Reading side-chain edits in a minibinder against Pam3 gp18

The target is a cyanophage baseplate Pam3 plug gp18 domain-containing protein from Enterobacterales.

Target sequence: MQLREIPLSATCQQFTISLSGRVWQMRLIWRDAAGWMLDMLSASGEPVITGIPLIPGTDLLAQYSWIDPGGRLVVVTEDEQPPGETSPGQTAKFYWLTD

Starting minibinder sequence: MPREEVNILMKLTRKILRELFGLIAKPEDLRVRLRVEDGKEIATYWFRHGNRSFTFIFIKEGGLIRELILIQ

Here is the predicted structure of the unmutated complex.
């Protein structure tokens, strides 16, 4: 098993990342009523999956197995609640897990 | 290492024990050791269940967890 922390800040952000040899862009957006949302974009920035809520303790990509991401994307929060607006990088951490 | 991160890594350790090994560990069932070695922060979580022993070593470099070593 391998583990990698994905760095976050408590700001809306978009960045390029390689996960198990495949290049993605990830976009985090805070929505007032829904909380933090994750978008998975292609290496060129084209949307692949949008509007994934940061639900702690589950693989965020579990419902999208058809993209075959090569691992599990997990958010862990100190209080086991969805991350608050200031939580990313502090009390909410983002991990990539591979076998 | 901040206390909130130690708690987060505890929750991650317990999740892995449950999902990969079918073991439910309460926080009091794990021993935690924090150390600094060669400029790296290291958090070690130890869990024993019967004759099985699990050691989770999280290595933090540059403010980020870079590695998990799992020893049985």
């Amino acid at each position: 098993m391998q583990l990698r922390e994905i760095p976050l800040s408590a700001t809306c952000q978009q960045f390029t990342i390689s996960l198990s040899g495949r290049v993605w862009q990830m976009r985090l957006i805070w929505r007032d009523a829904a909380g933090w949302m994750l978008d998975m974009l292609s290496a060129s920035g084209e949307p692949v999956i949008t509007g994934i809520p940061l639900i702690p303790g589950t693989d965020l990509l579990a419902q999208y197995s058809w993209i075959d991401p090569g691992g599990r994307l997990v958010v862990v929060t100190e209080d086991e609640q969805p991350p608050g607006e200031t939580s990313p990088g502090q009390t909410a951490k983002f991990y990539w897990l591979t076998d | 290492m901040p206390r909130e991160e130690v708690n987060i890594l505890m929750k991650l350790t317990r999740k892995i024990l449950r999902e990969l090994f079918g073991l439910i560990a309460k926080p009091e069932d794990l021993r935690v050791r924090l150390r600094v070695e060669d400029g790296k922060e290291i958090a070690t979580y130890w869990f024993r269940h019967g004759n099985r022993s699990f050691t989770f070593i999280f290595i933090k470099e540059g403010g980020l967890i870079r590695e998990l070593i799992l020893i049985q």

All structures and outcomes here are computed, so better and worse describe predictions rather than measured affinities.

What happens when the starting design, our first reference, receives I8N, I16W and L64S together? The variant is predicted to bind far worse, and its placement on the target is uncertain. In the reference, I8 on the binder's first helix nestles among target V76, E78, T91, K93 and Y95, I16 on that helix meets target M1, and L64 on the fourth strand lies against target E5 and P7. Lost nonpolar packing or crowding by tryptophan could be responsible, but this round cannot separate them.

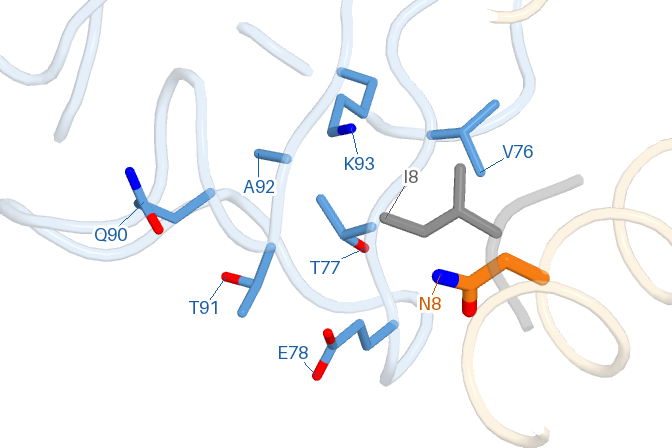
Binder edit I8N near target V76, E78, T91 and K93, with the old side chain gray, the new one orange and target residues blue. Here and below, any dashes link polar atoms that lie close in one sampled model; the text follows the consensus of the predictions, so the two can differ.

How does the reference respond to I8L, I65V and L68K? These edits are predicted to weaken binding greatly, leaving no reliable model of the complex. Beforehand, binder I65 and L68, both on the fourth strand, rest against target L3, and I65 also meets target Y95 and pairs backbones with target E5. A charged lysine may suit that nonpolar patch poorly, though either of the other edits could contribute.

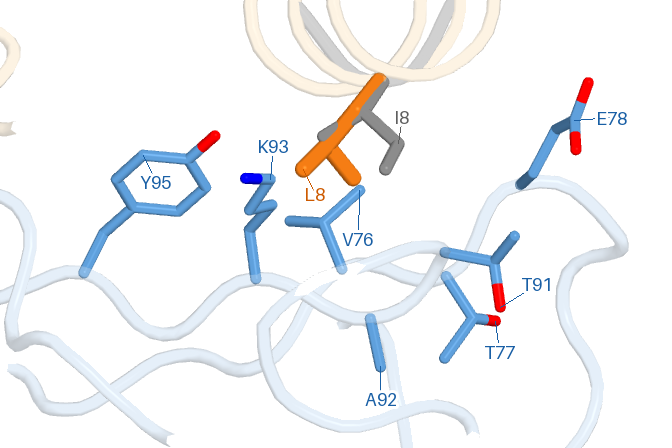
Binder edit I8L, laid onto the reference pose, near target V76, T91 and Y95.

What does E4S, near the start of the binder's first helix, do? It is predicted to strengthen binding greatly, and this variant becomes the reference. The old glutamate presses against target E78, whereas serine only grazes target E78, Q90 and T91. The likely benefit is relief from holding two negative charges together.

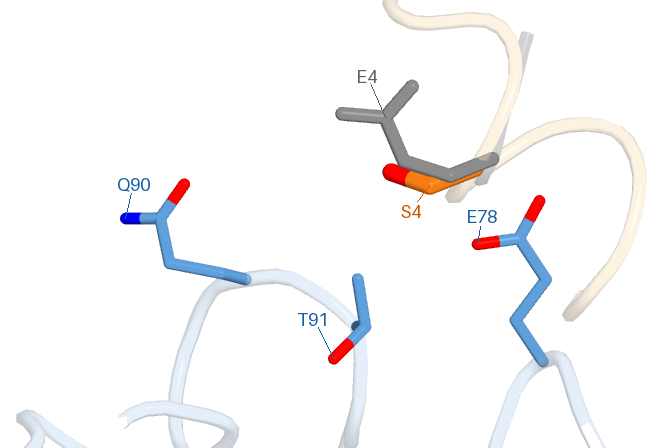
Binder edit E4S beside target E78, Q90 and T91.

With S4 carried forward, what follows from E67L on the binder's fourth strand? The variant is expected to be a much weaker binder. The glutamate makes only glancing contact with target L3, and the leucine version cannot be placed with confidence. The contacts do not explain so large a loss.

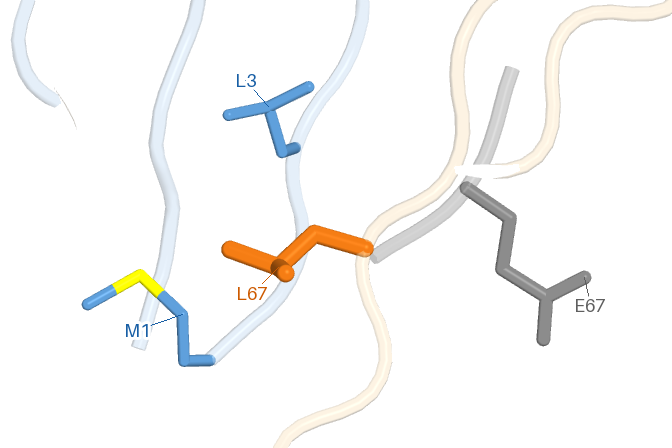
Binder edit E67L, laid onto the reference pose, near target M1 and L3.

What is the effect of L12A, midway along the binder's first helix? It is predicted to weaken binding sharply. Leucine reaches target L3 and Y95, while alanine merely brushes target V76. Nearby contacts shift too, and a new salt bridge from binder R14 to target E80 does not compensate. A lone methyl group probably leaves this hydrophobic site underfilled.

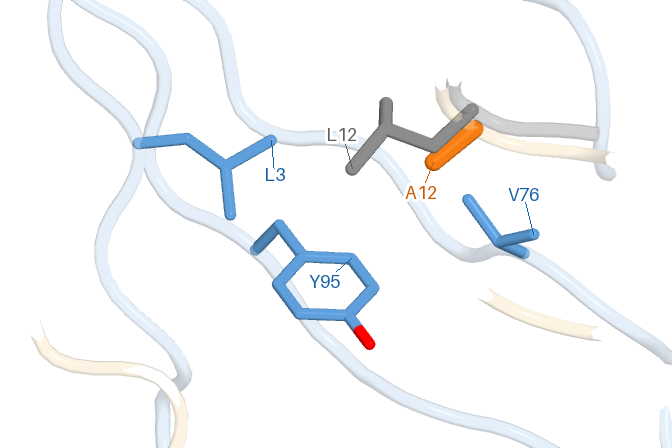
Binder edit L12A among target L3, V76 and Y95.

How does N7Q, on the same binder helix, compare? It is predicted to bind about as well, so the reference stays. Asparagine hydrogen-bonds to target E78, which the longer glutamine scarcely contacts. Either that bond adds little, or new packing of binder S4 on target E78 and binder I8 on target T77 offsets its loss.

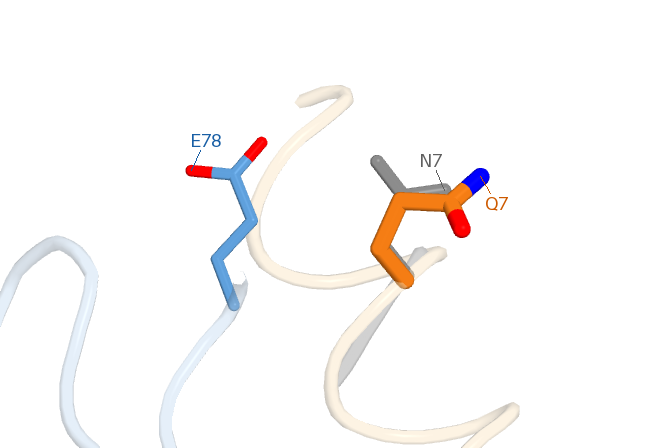
Binder edit N7Q beside target E78.

What does the binder edit I8L do by itself? The variant is predicted to bind far worse. Leucine keeps contact with target V76, E78 and K93 and adds T77, but loses T91 and Y95, while binder N7 gives up its hydrogen bond to target E78. Leucine and isoleucine are the same size but branch at different carbons, so this site appears to select for shape.

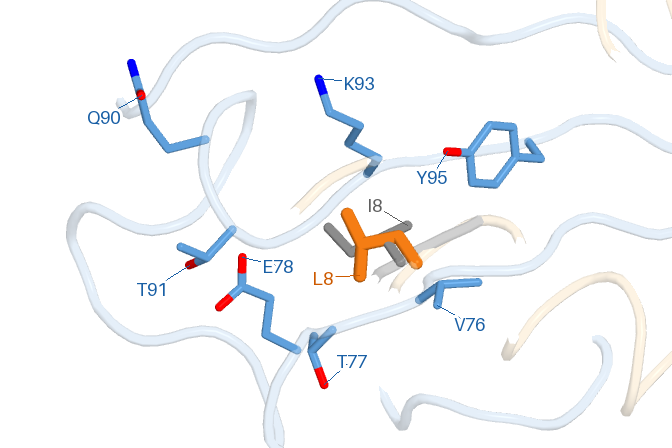
Binder edit I8L among target V76, T77, E78, T91, K93 and Y95.

What comes of K11N on the binder's first helix? This edit is predicted to strengthen binding, and it joins E4S in the reference. Lysine lies along target V76 and E78 and forms a salt bridge with target E80. Asparagine still touches E80 but hydrogen-bonds to the backbone of target T77 and E78. Binder R14 takes over the salt bridge, and binder I8 and L12 gain contact with target T77 and V76, respectively. The short amide may let the helix sit more snugly.

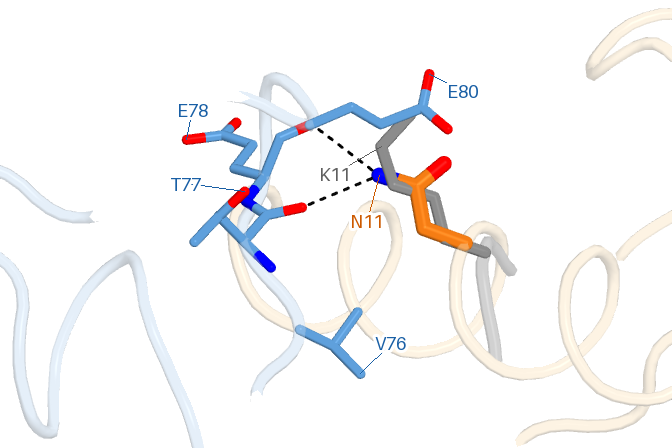
Binder edit K11N beside target V76, T77, E78 and E80.

How do S4T, N7Q and K26R fare together? They are predicted to leave binding about the same and are not kept. Binder T4 touches target E78 as serine does, and binder Q7 stays against it without the hydrogen bond. Binder position 26 lies in a loop, where neither lysine nor arginine makes lasting contact with the target.

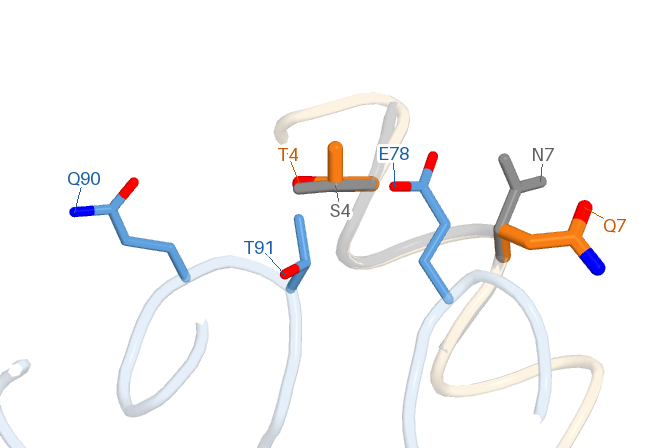
Binder edits S4T and N7Q near target E78, Q90 and T91.

What about R66Q on the binder's fourth strand? The variant is expected to be a similar binder, and the reference is unchanged. Both side chains only skim target L3, which suggests that the positive charge here contributes little.

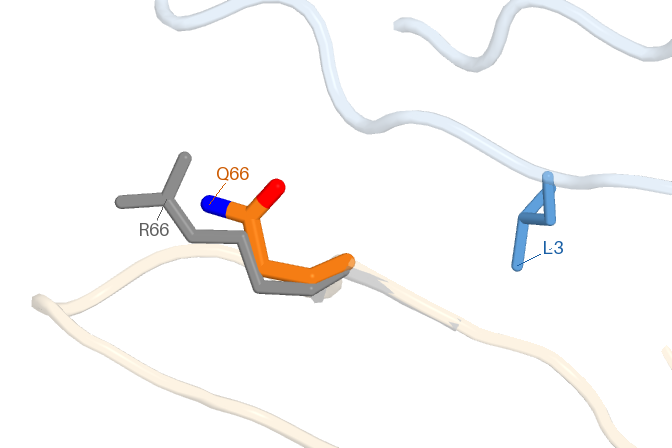
Binder edit R66Q near target L3.

What happens when the binder takes R3E, R66K and E67F? It is predicted to bind far worse. On the binder's fourth strand, F67 gains packing against target M1 and L3, while K66 loses arginine's faint touch on L3. Binder I8, I16 and L64 lose contact with target T77, M1 and E5, respectively. The new ring may disturb the fit, and R3E puts a negative charge on the first helix near target E78, but no edit can be singled out.

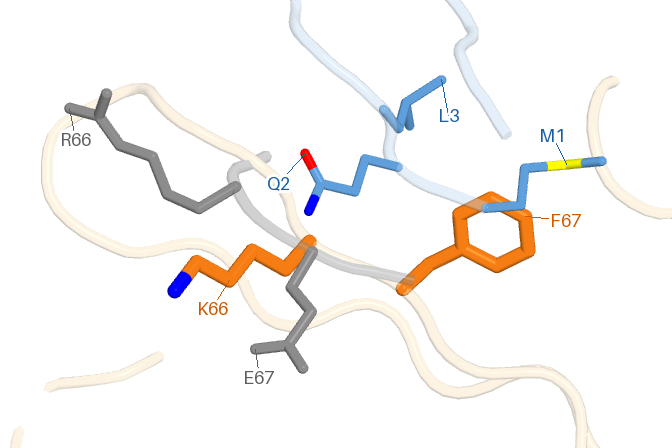
Binder edits E67F and R66K near target M1, Q2 and L3, with the old binder laid onto the new pose.

How does F58H, on the binder's third strand, play out? It is predicted to weaken binding greatly. Phenylalanine sits against target L3, and with histidine there is no dependable bound arrangement to inspect. A smaller, more polar ring is probably a poor partner for that leucine.

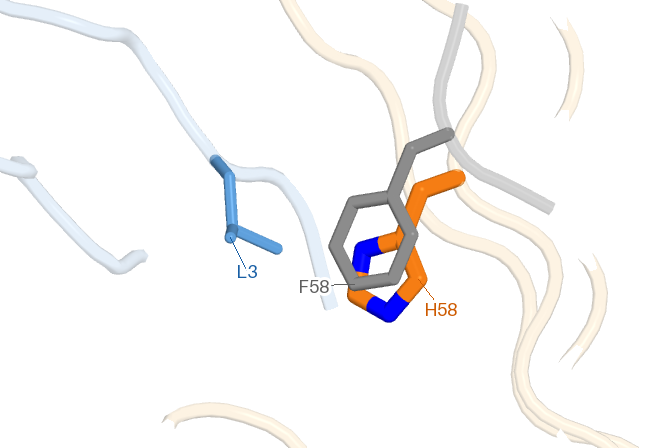
Binder edit F58H beside target L3.

And what of F58Y at the same binder position? It is predicted to bind about equally well, so F58 remains. Tyrosine preserves the contact with target L3. Together, these two rounds suggest that the six-membered aromatic ring matters and that there is room for a hydroxyl.

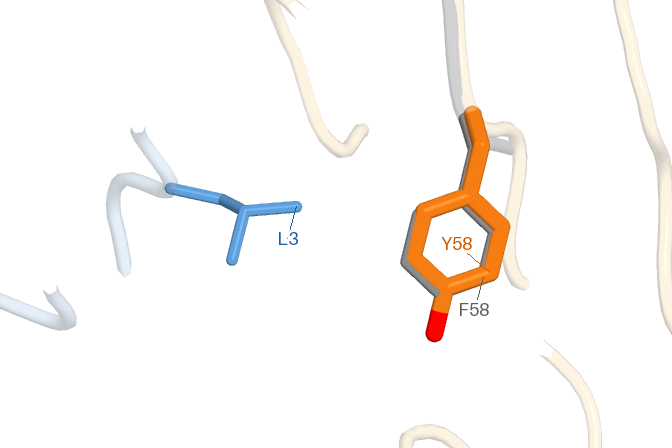
Binder edit F58Y beside target L3.

What results from combining K15I, L20N and K26R? The variant is expected to be a stronger binder, and all three edits enter the reference. On the binder's first helix, I15 meets target G57 and V76, where lysine met G57 and V74. Lysine's hydrogen bond to the backbone of target G57 goes, but binder R18 now supplies one. Further along, binder N20 keeps leucine's contact with target M1 and adds a hydrogen bond to target R72. The helix edits are the likelier contributors, since binder R26 has no persistent target contact, but neither is tested alone.

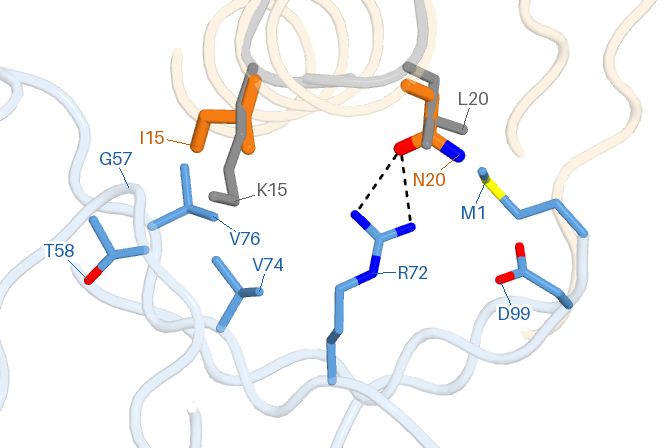
Binder edits K15I and L20N near target M1, G57, R72, V74 and V76.

What does the binder edit N7Q do in this new setting? It is predicted to leave binding essentially unchanged, and N7 stays. Glutamine rests against target E78 without asparagine's hydrogen bond, again suggesting that the bond is dispensable.

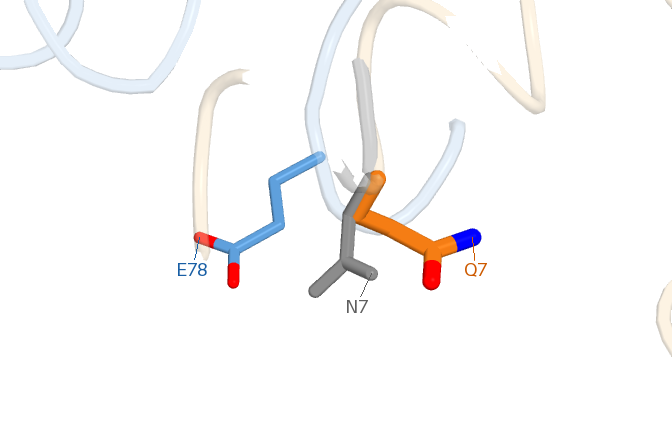
Binder edit N7Q next to target E78.

How does the binder respond to N20Y? It is predicted to bind about the same, so the edit is not kept. Tyrosine retains contact with target M1 and trades the hydrogen bond to target R72 for packing against it, while binder E19 gains a salt bridge to that arginine. These ways of engaging it seem roughly equivalent.

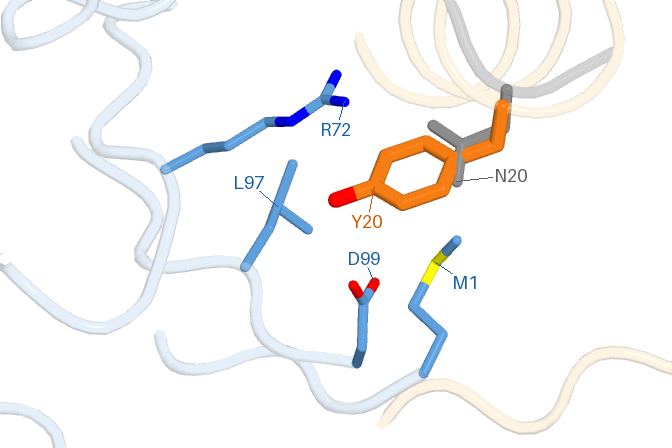
Binder edit N20Y near target M1, R72, L97 and D99.

What is the effect of L68R on the binder's fourth strand? The variant is predicted to bind worse. Leucine lies against target L3, whereas arginine finds no stable partner on the target. Binder E67 and I69 pick up contacts with target L3 and M1, respectively, but binder I8 loses target T77. Removing a nonpolar neighbor of target L3 is a plausible cause, consistent with the earlier round containing L68K.

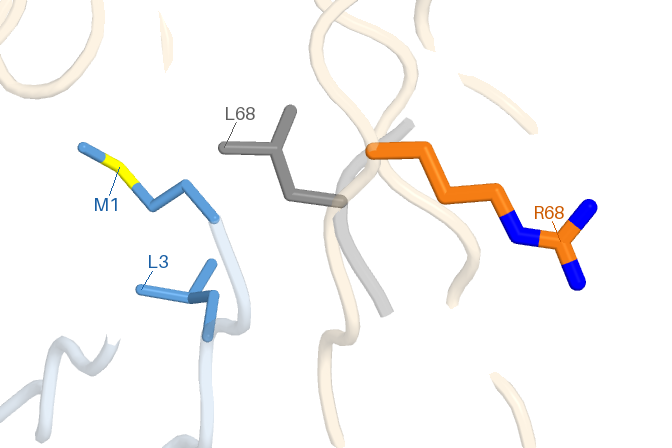
Binder edit L68R near target M1 and L3.

What follows from L64F on the same binder strand? It is expected to be a comparable binder, and the reference stands. Phenylalanine covers target E5 and P7 just as leucine does, so the extra bulk seems to be accommodated without benefit.

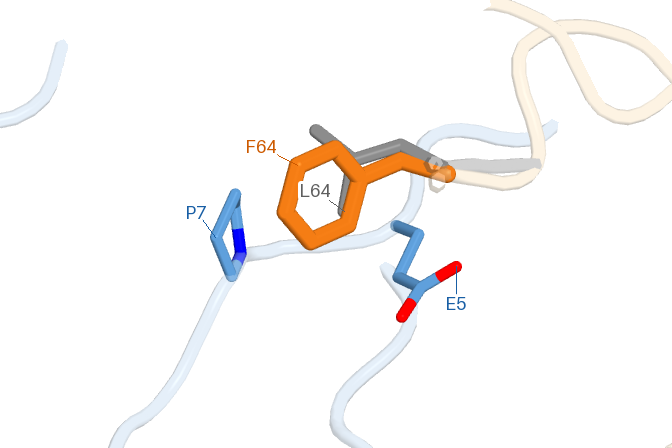
Binder edit L64F beside target E5 and P7.

The best design overall carries E4S, K11N, K15I, L20N and K26R. It is predicted to bind far better than the start, with a confidently modelled interface.

Final minibinder sequence: MPRSEVNILMNLTRIILRENFGLIARPEDLRVRLRVEDGKEIATYWFRHGNRSFTFIFIKEGGLIRELILIQ

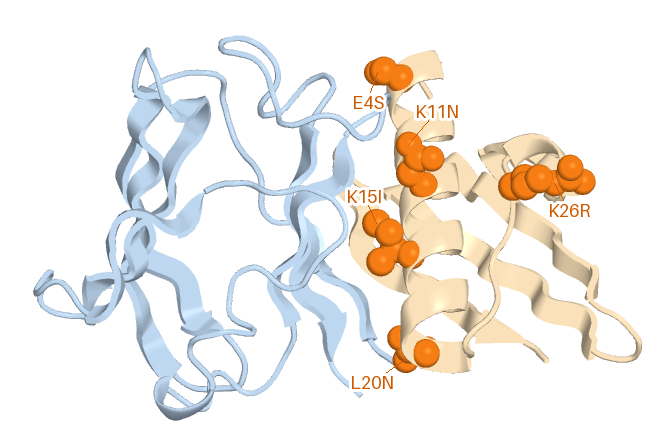
The whole final complex, with the target pale blue, the binder pale orange and side chains that differ from the start as orange spheres.

What, then, does this target want from a binder? The predictions favor closely fitted nonpolar side chains over target L3, V76 and Y95. On the binder's helix, that means isoleucine rather than leucine at position 8, and leucine rather than alanine at 12. On its strands, it means phenylalanine or tyrosine at 58 and leucine at 68, with leucine or phenylalanine acceptable at 64. Binder I65 pairs backbones with target E5, though it is never edited alone.

Around that core, the predictions favor a small neutral residue at binder position 4, beside target E78, and asparagine at 11 to reach the target backbone, leaving binder R14 to pair with target E80. Binder I15 and N20 are favored as part of a combination, and positions 7, 20 and 66 allow some variation. They argue against glutamate at binder position 4, histidine at 58, a positive charge at 68 and, for reasons the contacts leave unclear, a hydrophobic replacement for binder E67.